Nanobody substitutions at the surface of coenzyme PQQ synthesis D

A surface that intersperses acidic side chains with leucines and aromatic rings poses a chemical problem: a binder has to cover the nonpolar groups without burying carboxylates that lack a partner. The surface studied here belonged to coenzyme PQQ synthesis D from Thermobaculum terrenum, and the binder was a nanobody. All structures and binding effects were predicted by computation, not measured.

Target sequence: MRLGRVLAVTPDAVPTRREGVSAHSLDEDLVLYPDGGDQAFLLNATAARVWQLLDGRTSLLAASTRIADEYGVDPDEALGDVLELAEYLRDAGLILTDGCVRGAEG

Starting nanobody: QVQLQESGGGLVQPGGSLRLSCAASGRIPSDVVLSWFRQAPGKEREFVAVATWSGRSTFYADSVQGRFTVSRDDAKNTVYLQMNSLKPEDTAVYYCAILERRRFYNHVSYWGQGTQVTVSA

Co-folded model of the target and the binder:
Amino acid sequence: MRLGRVLAVTPDAVPTRREGVSAHSLDEDLVLYPDGGDQAFLLNATAARVWQLLDGRTSLLAASTRIADEYGVDPDEALGDVLELAEYLRDAGLILTDGCVRGAEG
Amino acid sequence: QVQLQESGGGLVQPGGSLRLSCAASGRIPSDVVLSWFRQAPGKEREFVAVATWSGRSTFYADSVQGRFTVSRDDAKNTVYLQMNSLKPEDTAVYYCAILERRRFYNHVSYWGQGTQVTVSA
């Protein structure tokens, strides 16, 4: 029986971009710059597309499906990469997820 | 394998200027993103400035906007941070960094050793 204090993001998660994060283009890359200004995060072009899809209405599975279709990549690889990116963004505090709920589904 | 070496730090009075250099040894891919970070005592490392290798796009932290400028010299494989109107709160170890492209996100792949900037009356 394995037990994690913070659940991994799942394909069913529907993340939302945190308010107060501005985005600035650097050629093909995107700089995410949270208000208060002590960090910046660089996303490549594909990750920037994923970021735009995380609107609180798109599951990670749906986002990965769109990415796989738009970029012509293997859907299983796209899902794995989108999940990895979502975990990175969550750990960086850039998106909000429902993944850390201790039985409070009421 | 890339090594980054910052230089140009030192002690300066408020209102003064310094120019930091970040020299790279080894081959740098032409499509990397160059950035500067700093870390004040007891604080996390913070973003200062970023520029594309082409030099067409830059972005600066609010705290340094209008006072700091990034430039580069391709022939010398060197990036500069011109720091004007320095304030005591600019005191920190300054790091240059190269971000490499990954499948979906960039991450800092090479850090310099850091150079100390101290702004004190």

Residues were numbered sequentially along each chain, without an antibody numbering scheme. Every change was made in the nanobody, and each mutant was compared with the template, the best design up to that point.

The first mutant was S57→R/R103→L. In CDR2, S57 lay against target L26, while R103 in CDR3 formed a salt bridge with target D81 and a backbone hydrogen bond to target N44. The mutant was predicted to bind worse. No reliable pose emerged, although leucine could not have kept the salt bridge.

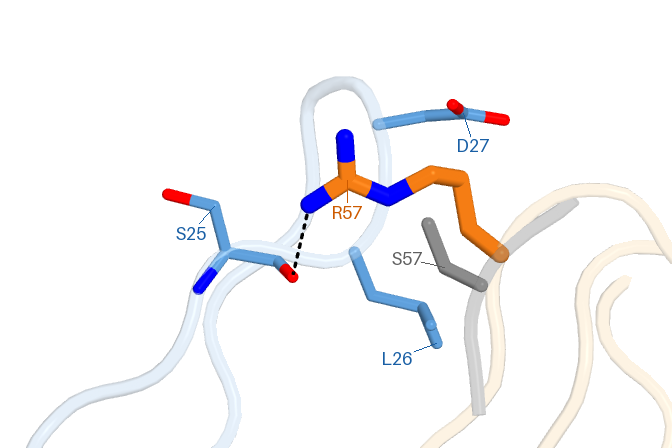
S57→R near target S25, L26 and D27, with the old side chain gray, the new one orange and target residues blue. Throughout, dashed lines are the polar contacts of just the one model drawn; the text goes by what most predictions agree on, which may be fewer bonds.

S57→P/Y105→L altered the same serine and a CDR3 tyrosine that rested on target L85. Computed binding went down. The pose was again too uncertain to show whether proline's backbone constraint or the missing ring mattered.

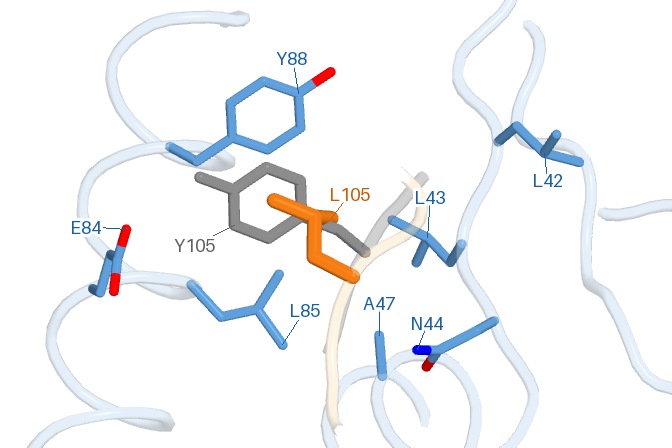
Y105→L beside target L43, E84, L85 and Y88.

S57→K/Y105→I revisited these neighbors of target L26 and L85, and computed binding stayed about level. K57 touched target L26 and D27, and I105 met target L85 and Y88. Isoleucine seemed an adequate nonpolar substitute here, but the starting design remained the template.

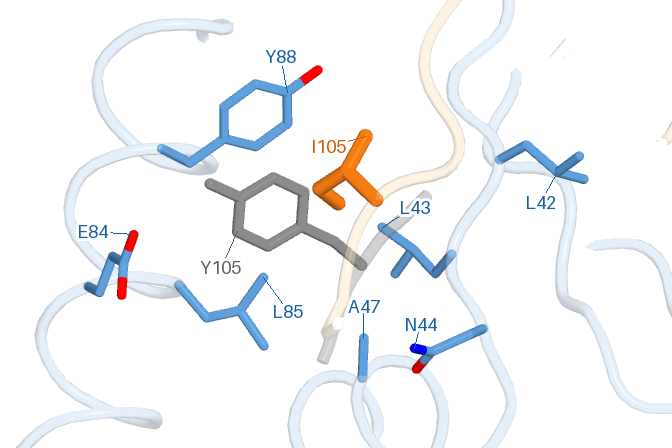
Y105→I beside target L43, E84, L85 and Y88.

V33→Y/F104→L replaced a CDR1 valine touching target L42 and a CDR3 phenylalanine touching target T46 and D81. This mutant was predicted to bind far better and became the template. Nanobody Y33 spanned target L26, D29 and L42 and hydrogen-bonded to D29. L104 packed against target A47, D81 and E84 and made a backbone-to-backbone hydrogen bond with target N44. Tyrosine plausibly suited a patch of leucines beside a carboxylate, and leucine may have let CDR3 settle closer, but their contributions were not separated.

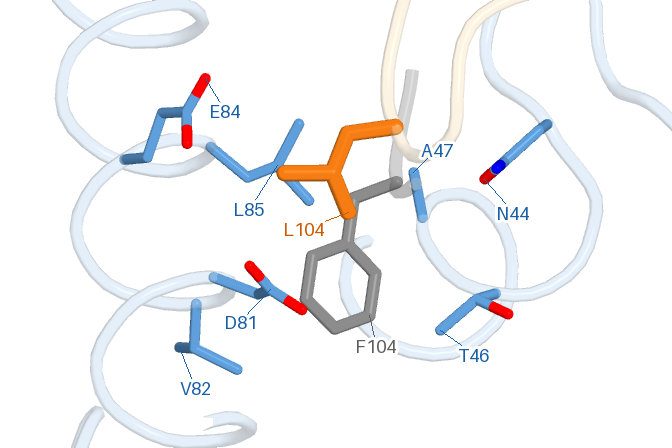
F104→L among target N44, T46, A47, D81 and E84.

Y33→I/L104→H exchanged both new residues, the tyrosine bonded to target D29 and the leucine bonded to target N44. Computed binding fell sharply. I33 lost the D29 bond and the contact with target L26. H104 hydrogen-bonded to target D81 but no longer to N44, apparently too little compensation for these losses.

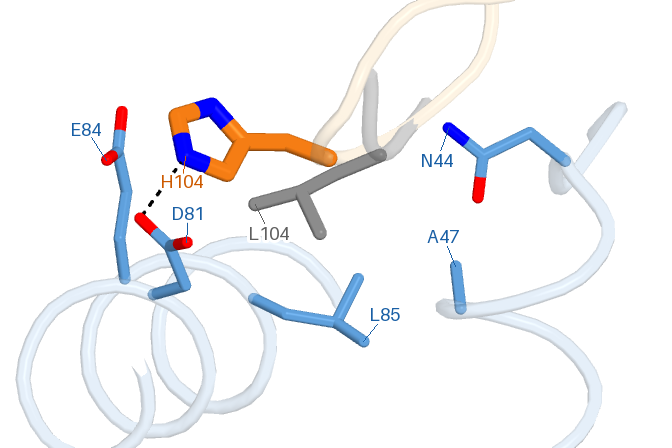
L104→H near target N44, A47, D81 and E84.

In the template, S57 now hydrogen-bonded to target D27, while T58 only grazed target L26. S57→K/T58→S was predicted to bind about equally well and was not retained. Both new residues made only marginal contact, and nanobody Y33 gained a hydrogen bond to the target L26 backbone. The serine's bonds therefore appeared dispensable.

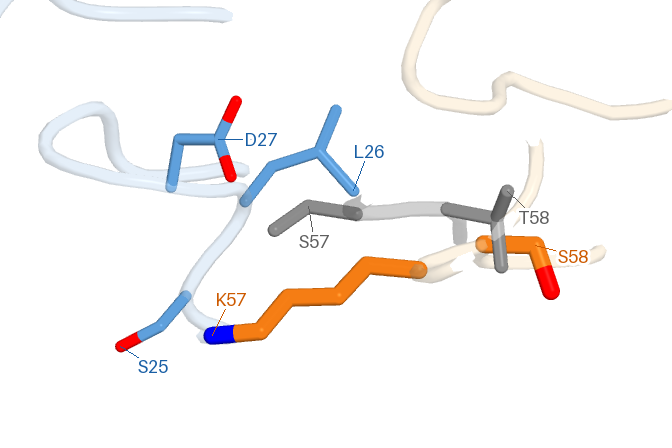
S57→K/T58→S beside target S25, L26 and D27.

Y33→T/L104→I put β-branched residues in place of the tyrosine spanning target L26, D29 and L42 and the leucine at target N44. Computed binding went down. T33 reached only L42, and I104 touched target D81, E84 and L85 without the N44 bond. Shorter reach at 33 and branching close to the backbone at 104 were both plausible causes.

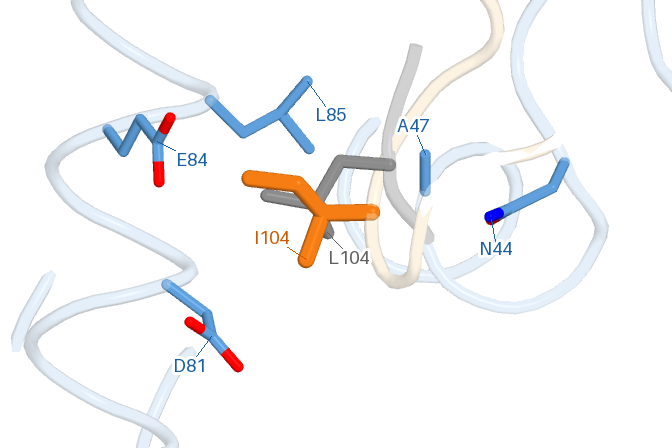
L104→I near target N44, D81, E84 and L85.

F59→L/Y105→R removed two rings. F59 in CDR2 covered target H24, V31 and Y33, and Y105 now packed on target E84 and Y88, hydrogen-bonding to the glutamate. The mutant was predicted to bind far worse. Without a dependable pose, lost aromatic packing was only a possible explanation.

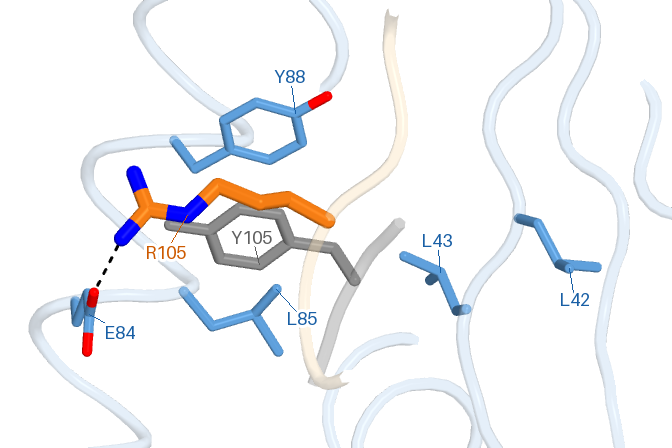
Y105→R beside target E84, L85 and Y88.

T52→W/Y105→I changed a CDR2 threonine lying against target L26 and D27, along with the tyrosine at target E84 and Y88. Computed binding dropped steeply, and the complex could not be modelled with confidence. Because I105 had been tolerated on the earlier template, crowding by tryptophan was the likelier cause.

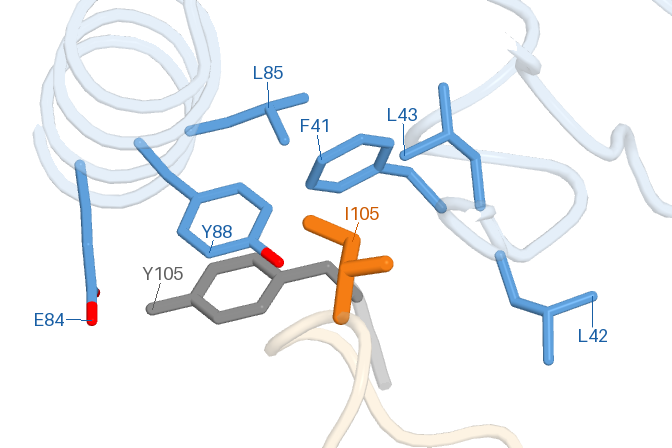
Y105→I near target L43, E84, L85 and Y88.

F59→Y/Y105→R added a hydroxyl to the ring on target H24, V31 and Y33 and again placed arginine at the position facing target E84. It was predicted to bind worse. Y59 hydrogen-bonded to H24 and R105 formed a salt bridge with E84, but nanobody L104 and N106 lost their backbone bonds to target N44 and L42. The new polar contacts may have come at the cost of displacing CDR3.

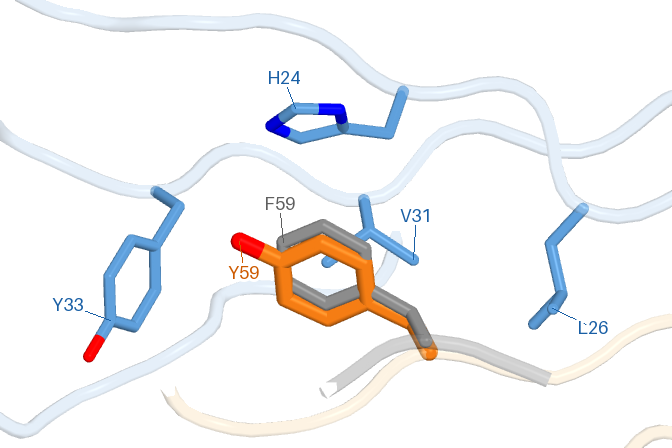
F59→Y against target H24, L26, V31 and Y33.

S57→A/N106→Y replaced the serine bonded to target D27 and a CDR3 asparagine that packed on target L42 and bonded to its backbone. Computed binding went up, and the mutant became the template. A57 touched only target L26. Y106 kept the backbone pairing with L42, extended over target L43 and N44, and hydrogen-bonded to target D29, whose salt bridge with nanobody R101 disappeared. The ring's wider coverage probably helped, although the changes were not tested separately.

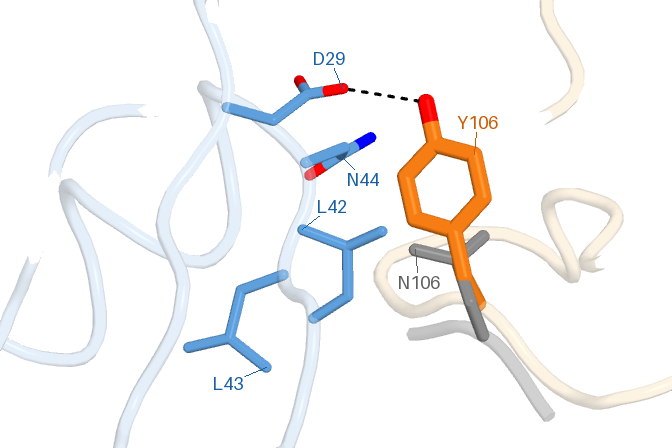
N106→Y beside target D29, L42, L43 and N44.

L104→K/Y106→L altered the leucine, now against target T46, D81 and L85, and the tyrosine lying across target D29 and L42 to N44. The mutant was predicted to bind much worse. K104 formed salt bridges with D81 and target E84, but nanobody R103 lost its own bridge to E84, and L106 touched only L42. The added charge apparently could not offset the lost packing.

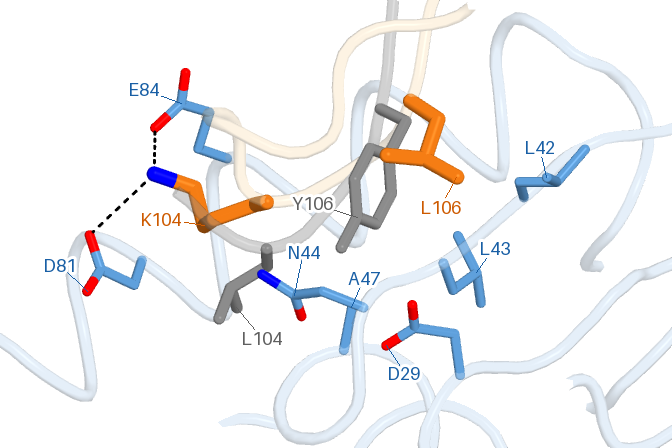
L104→K/Y106→L near target D29, L42, N44, D81 and E84.

R56→Y/Y105→M paired a CDR2 arginine that had no persistent target contact with the tyrosine resting on target Y88. Computed binding was essentially unchanged, and the template was kept. Y56 also made no lasting contact, while M105 packed against target L43, L85 and Y88. A flexible nonpolar chain seemed able to stand in for the ring.

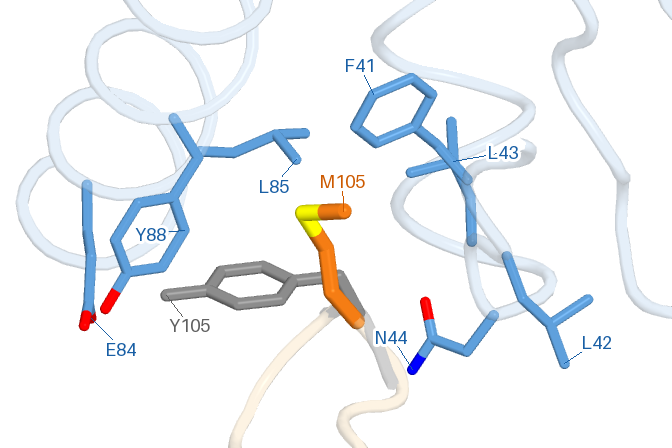
Y105→M among target L43, L85 and Y88.

T58→A/R103→K changed the threonine skimming target L26 and the arginine that bridged target D81 and E84 and bonded to target N44. This mutant was predicted to bind better and became the template. K103 kept the same partners, A58 remained peripheral, and A57 slipped away from L26. The contacts did not explain the gain.

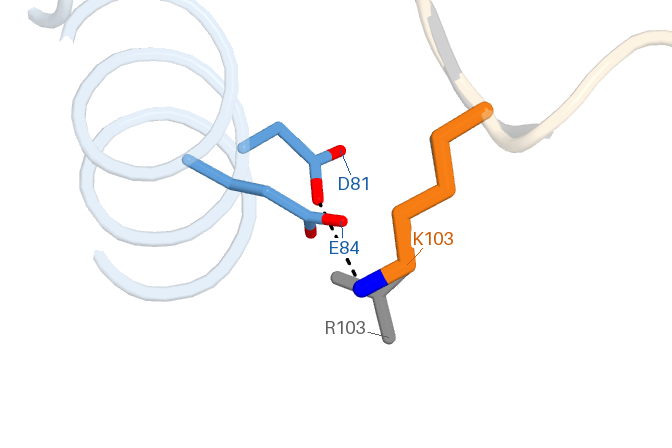
R103→K facing target D81 and E84.

A57→F/Y106→L enlarged an alanine at the fringe of target L26 and D27 and shortened the tyrosine bonded to target D29. A large fall in computed binding followed. F57 touched D27, L106 reached only target L42, and nanobody R102 and K103 lost their salt bridges to target E84. A second large loss with L106 suggested that the tyrosine mattered.

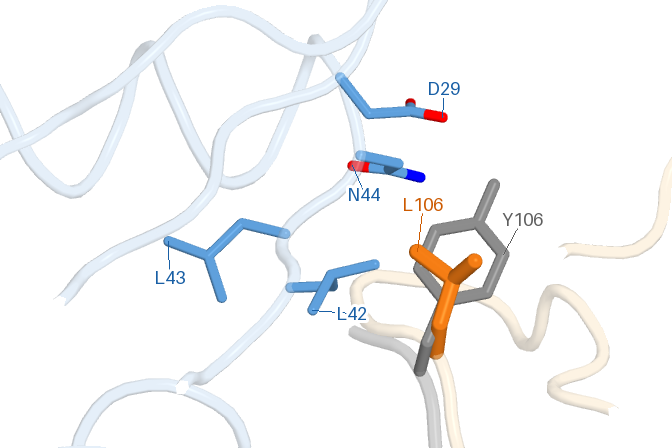
Y106→L near target D29, L42, L43 and N44.

Y33→I/T52→V removed the hydroxyls from two residues contacting target L26, with the tyrosine also hydrogen-bonded to that residue's backbone and to target D29. The mutant was predicted to bind worse. V52 touched L26 and target D27, while I33 packed on L26 and target L42 but made neither hydrogen bond. Nonpolar contact alone seemed insufficient at position 33.

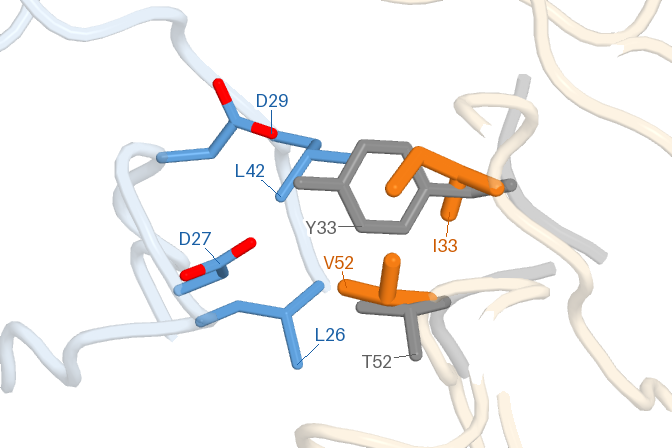
Y33→I/T52→V beside target L26, D27, D29 and L42.

L104→P/Y106→H replaced the leucine on target T46, D81 and L85 and the tyrosine covering target D29 and L42 to N44. Computed binding went down markedly. Both backbone bonds persisted, and H106 still hydrogen-bonded to D29. However, P104 packed only on L85, H106 missed target L43, and nanobody K103 lost its links to target N44 and E84. Side-chain coverage and loop shape probably mattered alongside hydrogen bonding.

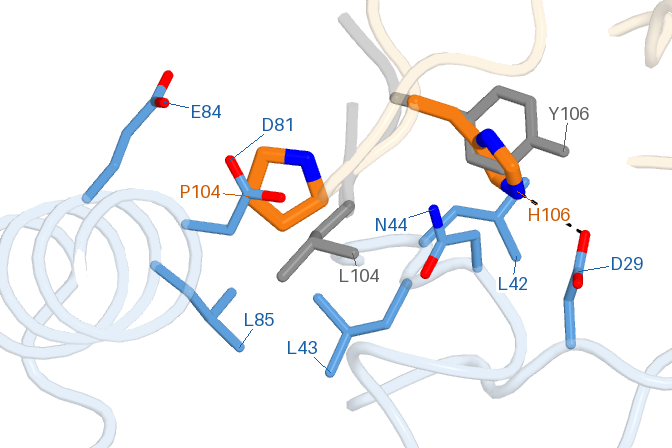
L104→P/Y106→H near target D29, L42, N44, D81 and L85.

Y33→F/V50→A removed the hydroxyl from the tyrosine bonded to target L26 and D29 and trimmed a CDR2 valine touching L26. It was predicted to bind worse. F33 kept the ring's packing partners but lost both hydrogen bonds, and nanobody Y106 also lost its bond to D29. A50 touched target L42 instead of L26. This pointed to a role for the hydroxyl, though the smaller alanine may have contributed.

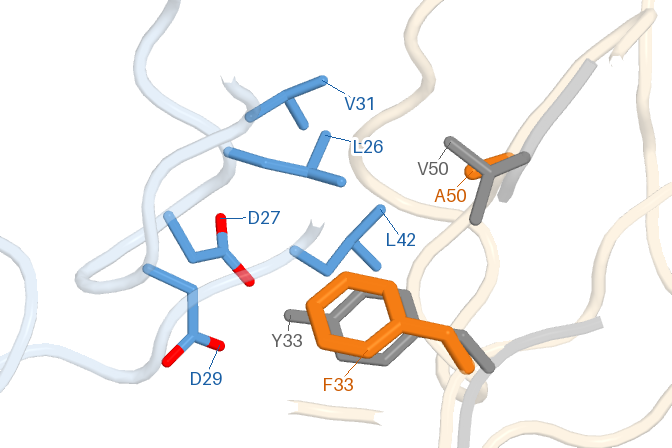
Y33→F/V50→A near target L26, D29, V31 and L42.

The best design overall carried V33→Y/S57→A/T58→A/R103→K/F104→L/N106→Y. It had a confidently modelled interface and was predicted to bind far better than the starting nanobody.

Final nanobody: QVQLQESGGGLVQPGGSLRLSCAASGRIPSDVYLSWFRQAPGKEREFVAVATWSGRAAFYADSVQGRFTVSRDDAKNTVYLQMNSLKPEDTAVYYCAILERRKLYYHVSYWGQGTQVTVSA

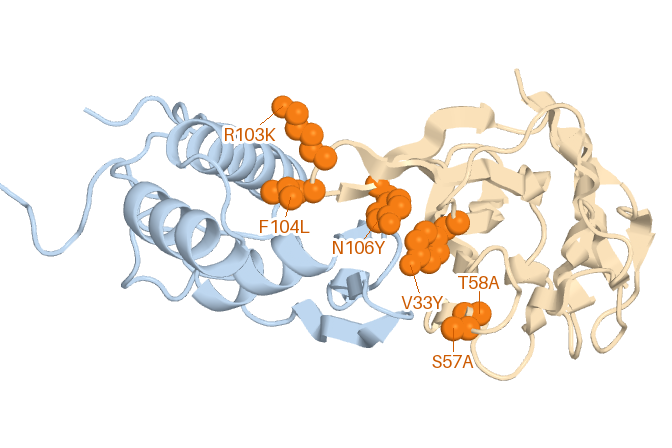
The final complex, with the target pale blue, the nanobody pale orange and side chains differing from the start as orange spheres.

The predictions favored tyrosines at nanobody positions 33 and 106, each packing on target L42 and hydrogen-bonding to target D29. They favored leucine at 104, against the target's helices, and lysine at 103, facing target D81 and E84. Backbone bonds from 104 and 106 to target N44 and L42 appeared to anchor CDR3. Nanobody F59 covered target H24, V31 and Y33, the small V50 and T52 met target L26, and framework residues R45 to F47 held target D38 to A40. Position 105 tolerated tyrosine, methionine or, on the starting template, isoleucine, while positions 56 to 58 made little contact.

Because changes came in pairs, the cautions were inferences. The predictions argued against replacing either tyrosine at 33 or 106 with a smaller residue, against polar, β-branched or proline residues at 104, and against tryptophan at 52 or arginine at 105. Despite the target's acidic surface, they favored preserving close packing and backbone pairing over adding salt bridges.